Shaping a nanobody to fit a type-4 uracil-DNA glycosylase

The chemical problem at this site was to cover a surface where flexible, positively charged arginines surrounded a proline-rich loop, beside a patch of aromatic and aliphatic side chains. The target was the type-4 uracil-DNA glycosylase from Methanocella, and the binder was a nanobody. Every structure and binding effect described here was computed, not measured.

Target sequence: MDPDLERMVELLNEIDDILCCPRCDLALSRTKVVVGSGPLDARIVLIGEAPGRNEDEKGEPFVGAAGRNLDALLEKSGIQRRDVYITNVVKCRPPGNRPPRACEIEACHPYLQRQLEAISPKIIVLMGRTAAEAMLERKVNLGKEHGTVIEKGGIKYMITYHPAAMIYNQWLGDTIAGDFKKVSALLLEG

Starting nanobody: QVKLQQSGGGLVQPGGSLRLSCAASESNVIIASAGWYRQAPGNQRELVATIDILGDTEYADSVKGRFTISRDNAKNTVYLQMNNLEPGDTAVYYCNLWLLLGIDNIREYWGQGTQVTVSS

Computed backbone of the complex, before any changes:
């Protein structure tokens, strides 16, 4: 097990046994809990929605088609994937790859809060409506709000589309890449 | 407003077959994920089958090999083919669709429920 992942698991186990978590009904359908990946001193945290099929099988975030889209977006913006921490609002795959429900998000949220406390990033990138609404605790219109930066408690939040949205809307690639370039610029300011 | 219309339930003898349908009322939506749930009296609602946007399916152990979920994207309809029905399959069946209504908007919808009764 990766030392950073092992340490994060230790921290999350203070809440509940994360790798065998029973906090919501997603435990009944998942194969593996997907905690996250990346250095615990990362300056940037990327937050997605939920594990998909490949993530569930491997126990790693963003390793399927959306993960390949994310890799391309990070490369275009000059961000090294190895330098960022990547996680999801929920740590378990919803059956049928559906979005997580509000009760599932609520049950899983303490883990996300602890991860962010432990990492203390300068920038949090909210990838998709589910992640943005979960973290900002309000409705979000991505068409109007992608690329915006919200400063809250000394942390900068960037709202963007989820990389999986490129499957339905190929033109979004340039849009999301532009948002990630703003993340690079924000990092240089600090 | 999007509404789901279920059809296809009824009374059937053990060993028989039924096909349930669930159609979304709007033509310009994409089914991002779909599932069938069932609830017998006194029990919690349980997941029976799912199909994702790529067409990959998953089934509860109790129905595997007997039930088949499928989708017709042109009709925005999801089906559940139920073969070799048993009295234990008696329940109200609900379809659950997650519809992509725009670039940034996936919403959950439930059908009204369809009674399936397998007589002994």
């Amino acid at each position: 097990m990766d030392p950073d992942l092992e340490r994060m698991v230790e921290l999350l186990n203070e809440i509940d046994d994360i790798l065998c978590c029973p906090r919501c009904d997603l435990a009944l359908s998942r194969t593996k809990v997907v905690v996250g990946s990346g250095p615990l001193d990362a300056r940037i945290v990327l937050i997605g929605e939920a594990p998909g099929r490949n993530e569930d099988e491997k126990g790693e975030p963003f390793v399927g088609a959306a993960g390949r889209n994310l890799d391309a977006l990070l490369e275009k913006s000059g961000i090294q994937r190895r330098d960022v921490y990547i996680t999801n609002v929920v740590k378990c795959r919803p059956p049928g790859n559906r979005p997580p429900r509000a009760c599932e998000i609520e049950a899983c949220h303490p883990y996300l809060q602890r991860q962010l406390e432990a990492i203390s990033p300068k920038i949090i990138v909210l990838m998709g409506r589910t992640a943005a609404e979960a973290m900002l605790e309000r409705k979000v219109n991505l068409g109007k709000e992608h690329g915006t930066v919200i400063e809250k408690g000394g942390i900068k939040y960037m709202i963007t589309y989820h990389p999986a949205a490129m499957i339905y809307n190929q033109w979004l690639g340039d849009t999301i890449a532009g948002d990630f370039k703003k993340v690079s610029a924000l990092l240089l300011e600090g | 407003q999007v509404k789901l219309q279920q059809s296809g339930g009824g009374l059937v003898q053990p060993g028989g077959s039924l096909r349930l349908s669930c159609a979304a009322s709007e033509s310009n939506v994409i089914i991002a994920s779909a599932g069938w749930y069932r609830q017998a009296p006194g029990n919690q609602r349980e997941l029976v089958a799912t199909i994702d946007i790529l067409g990959d399916t998953e089934y509860a152990d109790s129905v595997k090999g007997r039930f088949t979920i499928s989708r017709d994207n042109a009709k925005n309809t999801v089906y559940l083919q139920m073969n070799n029905l048993e009295p234990g399959d008696t329940a109200v069946y609900y379809c659950n669709l997650w519809l992509l209504l725009g670039i940034d908007n996936i919403r959950e919808y439930w059908g009204q429920g369809t009674q399936v009764t397998v007589s002994s």

Numbering is sequential along each chain, with no antibody scheme, and all substitutions are in the binder. Initially, CDR1, CDR2 and the framework met the target loop spanning R93 to R101, while CDR3 reached from that loop to the aromatic patch. Each step was compared with the parent sequence, the best design up to that point.

In step 1, S33Q+D56W+E58T+N105W was predicted to be strongly unfavorable. Binder S33 and E58 had hydrogen-bonded to the target G96 backbone, while D56 and E58 had formed salt bridges with target R53 and R93, respectively. The variant had no reliable pose, and no single substitution could be blamed.

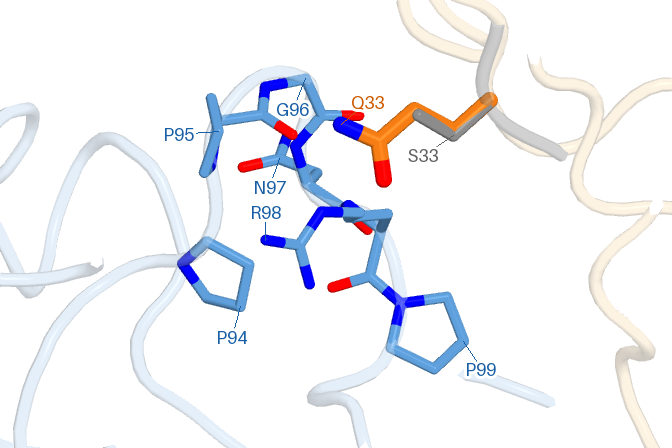
S33Q laid onto the earlier pose near target P94 to P99, with the old side chain gray, the new one orange and target residues blue. These views use one predicted model apiece and draw its polar contacts as dashes; only those that persist from model to model count as bonds in the text.

Introducing S33G in step 2 gave much looser predicted binding. In CDR1, serine had bonded to target G96 and rested against R98; with glycine, the complex could not be modelled convincingly. Losing the hydroxyl, or freeing the backbone, may have been responsible.

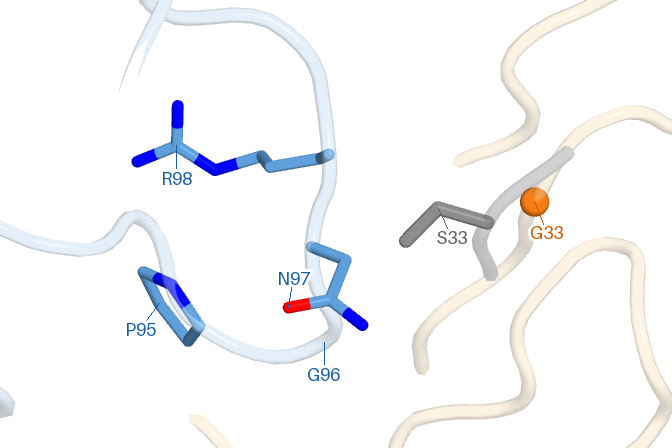
S33G beside target P95, G96, N97 and R98.

Under L100M, in step 3, the modelled interface became stronger. This CDR3 leucine had lain against target Y168, whereas methionine found no lasting partner, so the contacts did not explain the gain. The variant became the parent sequence.

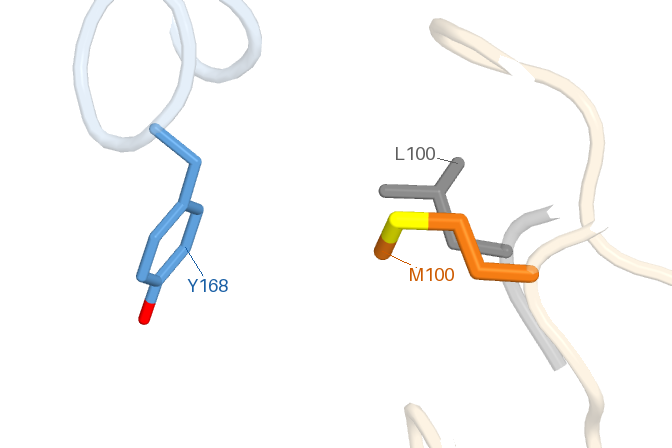
L100M beside target Y168.

For step 4's L54F+G55D+I103G+R107A variant, predicted binding strength shrank sharply. Binder F54 reached target I167, D55 remained unengaged, and A107 removed a positive charge near target R129. However, G103 gave up isoleucine's packing against target Y161, N169 and W171, a plausible cause that was not tested alone.

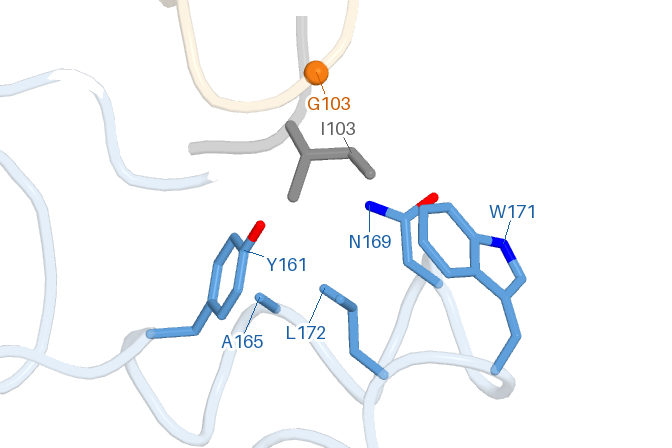
I103G among target Y161, N169, W171 and L172.

Carrying S33R in step 5, the computed complex appeared far less stable than that of the parent sequence, with no dependable pose. Since glycine had also failed, the space by target G96 and R98 probably suited a small hydrogen-bonding side chain; arginine brought bulk and like charge.

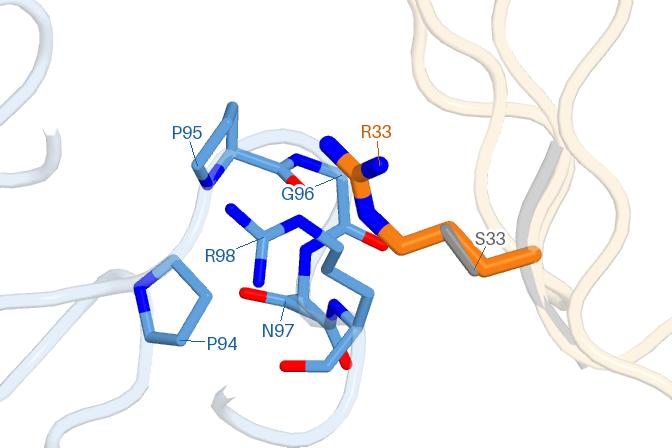
S33R laid onto the earlier pose near target P94 to R98.

With S33R+W98K+D104T+N105Q in step 6, the binder's predicted interaction was far weaker. Binder W98 had covered target R98, P99 and R101, and D104 had engaged target R129 and L142. No trustworthy pose emerged, but S33R alone had done as much, so this said little about the other substitutions.

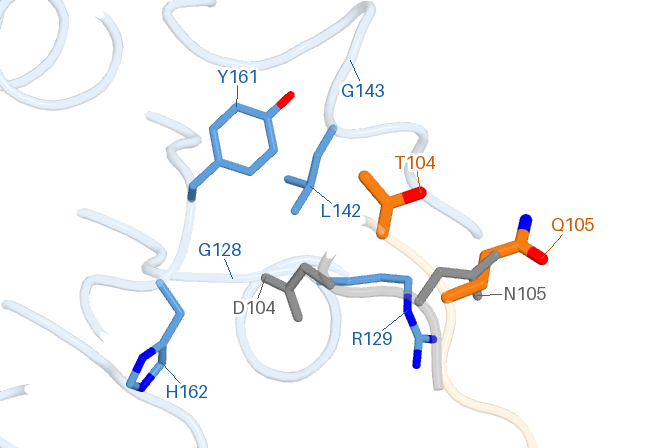
D104T+N105Q laid onto the earlier pose near target R129, L142 and Y161.

In step 7, T50A+D56F+N96D+I106Y was predicted to be favorable. Binder D96 turned a hydrogen bond with target R101 into a salt bridge. F56 lay against target R53, where aspartate had made no steady contact in the parent sequence. A50 kept target P95 but lost G96, and Y106 retained the contact with target P99. Charge pairing and an aromatic face both suit arginine, so either might have helped. All four were carried forward.

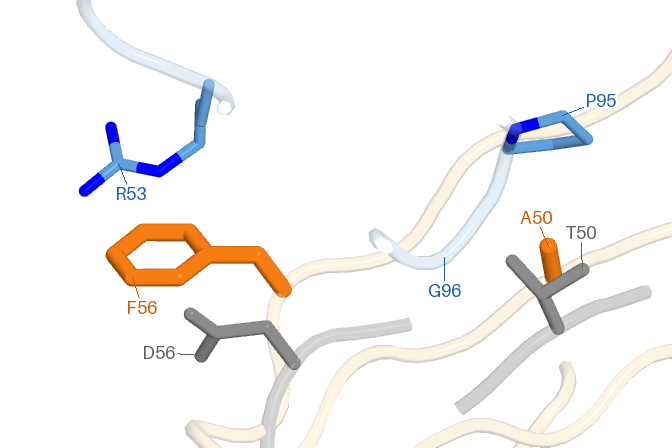
T50A+D56F beside target R53, P95 and G96.

Introducing E58R+I103V in step 8 loosened predicted binding greatly and left the pose uncertain. Binder E58 had paired with target R93, and I103 had nestled against the aromatic patch. Arginine facing arginine was the likelier problem, although the shorter valine may also have cost packing.

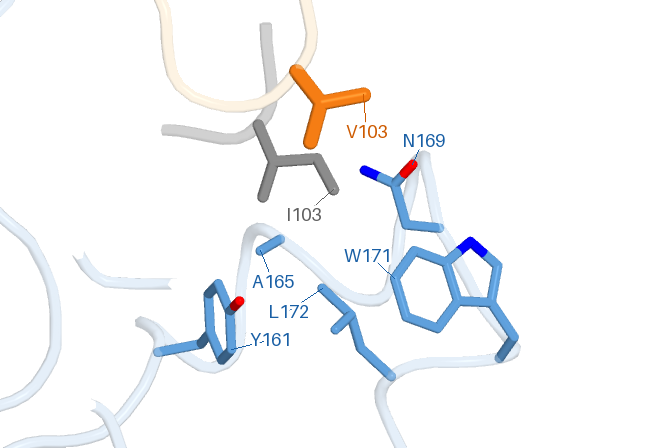
I103V laid onto the earlier pose among target Y161, N169, W171 and L172.

Under E58N+D96M+M100I+I103R, in step 9, the predicted interface became far weaker, and the binder could not be placed reliably. The acids that had paired with target R93 and R101 were gone, and a charge replaced the isoleucine facing the aromatic patch. Any of these could have mattered.

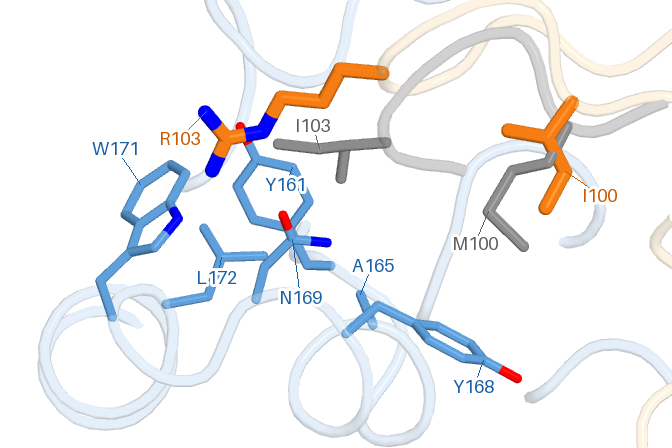
I103R+M100I laid onto the earlier pose near target Y161, Y168 and W171.

For step 10's D52E+D96E variant, computed binding strength fell steeply. Binder D52 had rested on target G96, whereas E52 added salt bridges to target R53 and R93 and a hydrogen bond to N97. Binder E96 paired with target R98 as well as R101. These richer contacts did not explain the loss; perhaps the longer side chains were costly to hold in place.

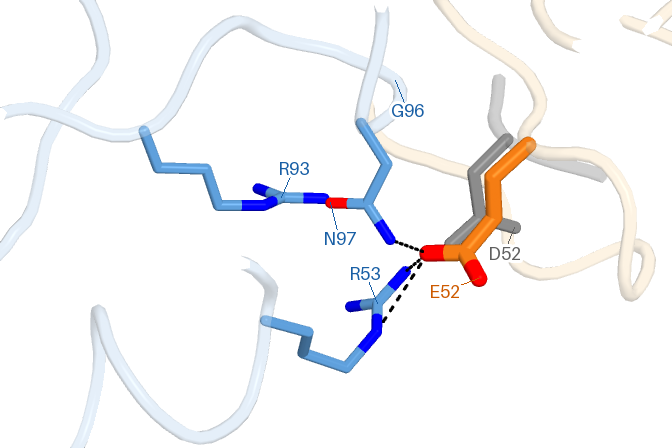
D52E among target R53, R93, G96 and N97.

Carrying A32L+F56D+M100L+Y106I in step 11, the modelled complex appeared much less stable. Binder L32 and L100 both met target Y168, and D56 formed a salt bridge with target R53, but I106 only grazed target P99. Removing the aromatic rings, undoing L100M or enlarging position 32 might each have contributed.

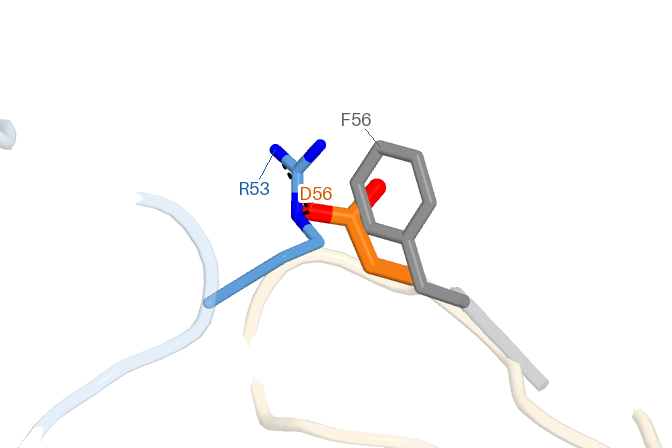
F56D beside target R53.

With D104W in step 12, the binder's predicted interaction was weaker than that of the parent sequence. Despite sitting near the like-charged target E49, this CDR3 aspartate had hydrogen-bonded with target R129 and packed against L142. Tryptophan lay instead against target H162, A164 and A165, apparently a poor exchange for that polar anchoring.

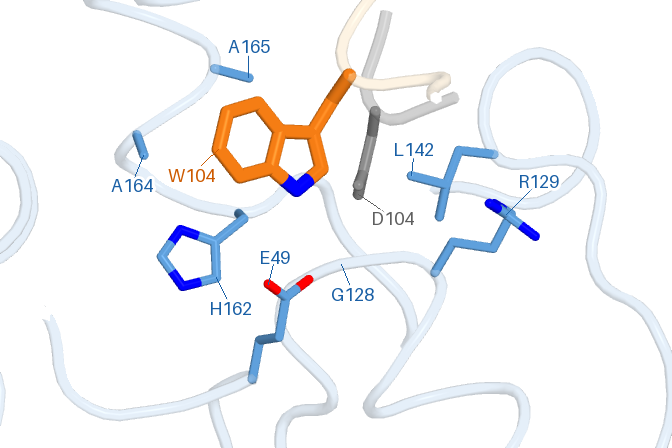
D104W among target E49, R129, L142, H162, A164 and A165.

In step 13, L54D+E58D was computed to be favorable. Within CDR2, D58 preserved glutamate's contacts with target R93, P95 and G96, while D54 merely brushed target Y168 in place of an unengaged leucine. The contacts offered no clear explanation, though a less flexible acid or extra negative charge could suit this basic site. Both entered the parent sequence.

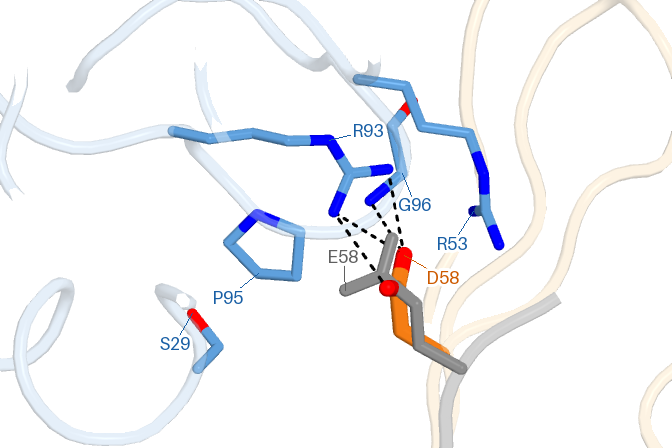
E58D among target R53, R93, P95 and G96.

Introducing A50T+F56D+D58E+D96N in step 14 gave looser predicted binding. These reversions let binder T50 reach target G96 and D56 pair with target R53. However, E58 kept only its bridge to target R93, and N96 reduced the bridge with target R101 to a hydrogen bond, losses that may have outweighed the gains.

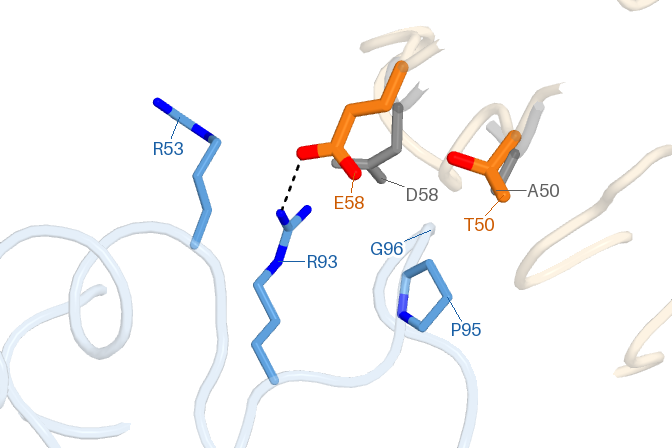
D58E+A50T beside target R53, R93, P95 and G96.

Under A50T+D58E+D96N+M100P, in step 15, the modelled interface became weaker. Binder E58 again lost target P95 and G96, N96 scarcely reached target R101, and P100, like methionine, had no steady partner. With F56 retained this time, the shared reversions looked more suspect, although proline could have altered CDR3.

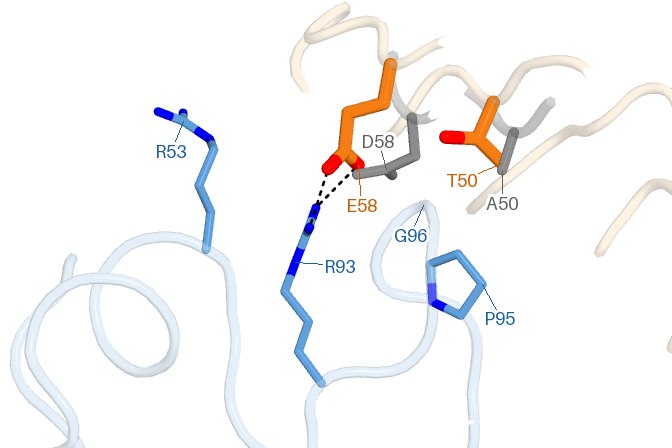
D58E+A50T near target R93, P95, G96 and R53.

For step 16's N105W variant, predicted binding strength held about steady. In CDR3, tryptophan packed against target R129, which asparagine had only skimmed. The added contact brought no evident benefit, and the parent sequence kept N105.

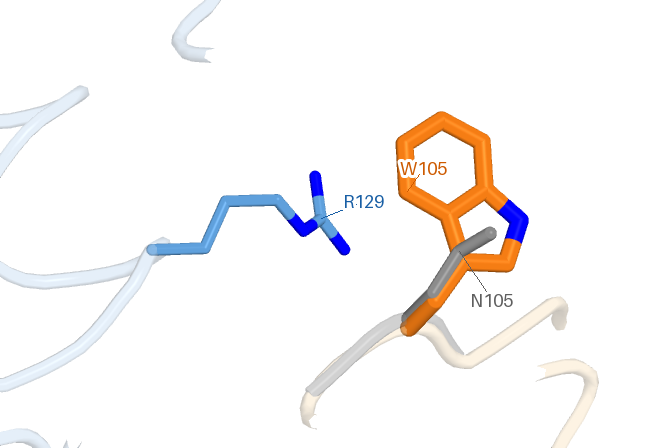
N105W beside target R129.

Carrying A50G+D52L+D96E+W98L in step 17, the computed complex appeared far less stable and lacked a credible pose. All the replaced residues had touched the target loop between P95 and R101, so its fit was probably disturbed in several places. D96E had also featured in step 10, but was never tested alone.

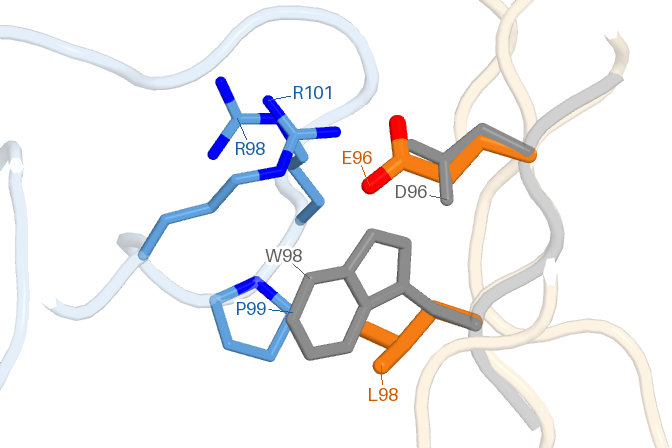
W98L+D96E laid onto the earlier pose near target R98, P99 and R101.

The best design came from step 13 and was predicted to bind far better than the start, with a confidently modelled interface. It carried T50A+L54D+D56F+E58D+N96D+L100M+I106Y.

Final nanobody: QVKLQQSGGGLVQPGGSLRLSCAASESNVIIASAGWYRQAPGNQRELVAAIDIDGFTDYADSVKGRFTISRDNAKNTVYLQMNNLEPGDTAVYYCDLWLMLGIDNYREYWGQGTQVTVSS

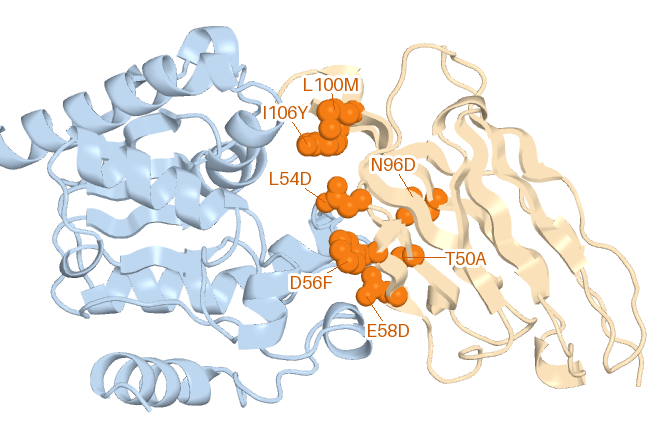
The whole final complex, with the target pale blue, the binder pale orange and side chains that differ from the start as orange spheres.

The predictions favored a binder that fitted the target's proline-rich loop closely and met its arginines with acids: D58 for target R93, and D96 and E108, supported by Y37, for target R101. They favored a small polar S33 at the target G96 backbone, L47 and A50 against target P95, and aromatic faces, with F56 on target R53, W98 on target R98 and P99, and Y106 on target P99. Further along, the preferred designs kept hydrophobic I103 against target Y161 and L172, and hydrogen-bonding D104 at target R129. Methionine was preferred to leucine at binder position 100 for no visible reason.

Single substitutions argued against glycine or arginine at 33 and tryptophan at 104. Combined substitutions argued, less specifically, against removing the acids at 58 and 96, lengthening those at 52 and 96, or shrinking or charging I103. Extra contacts alone did not ensure better predicted binding.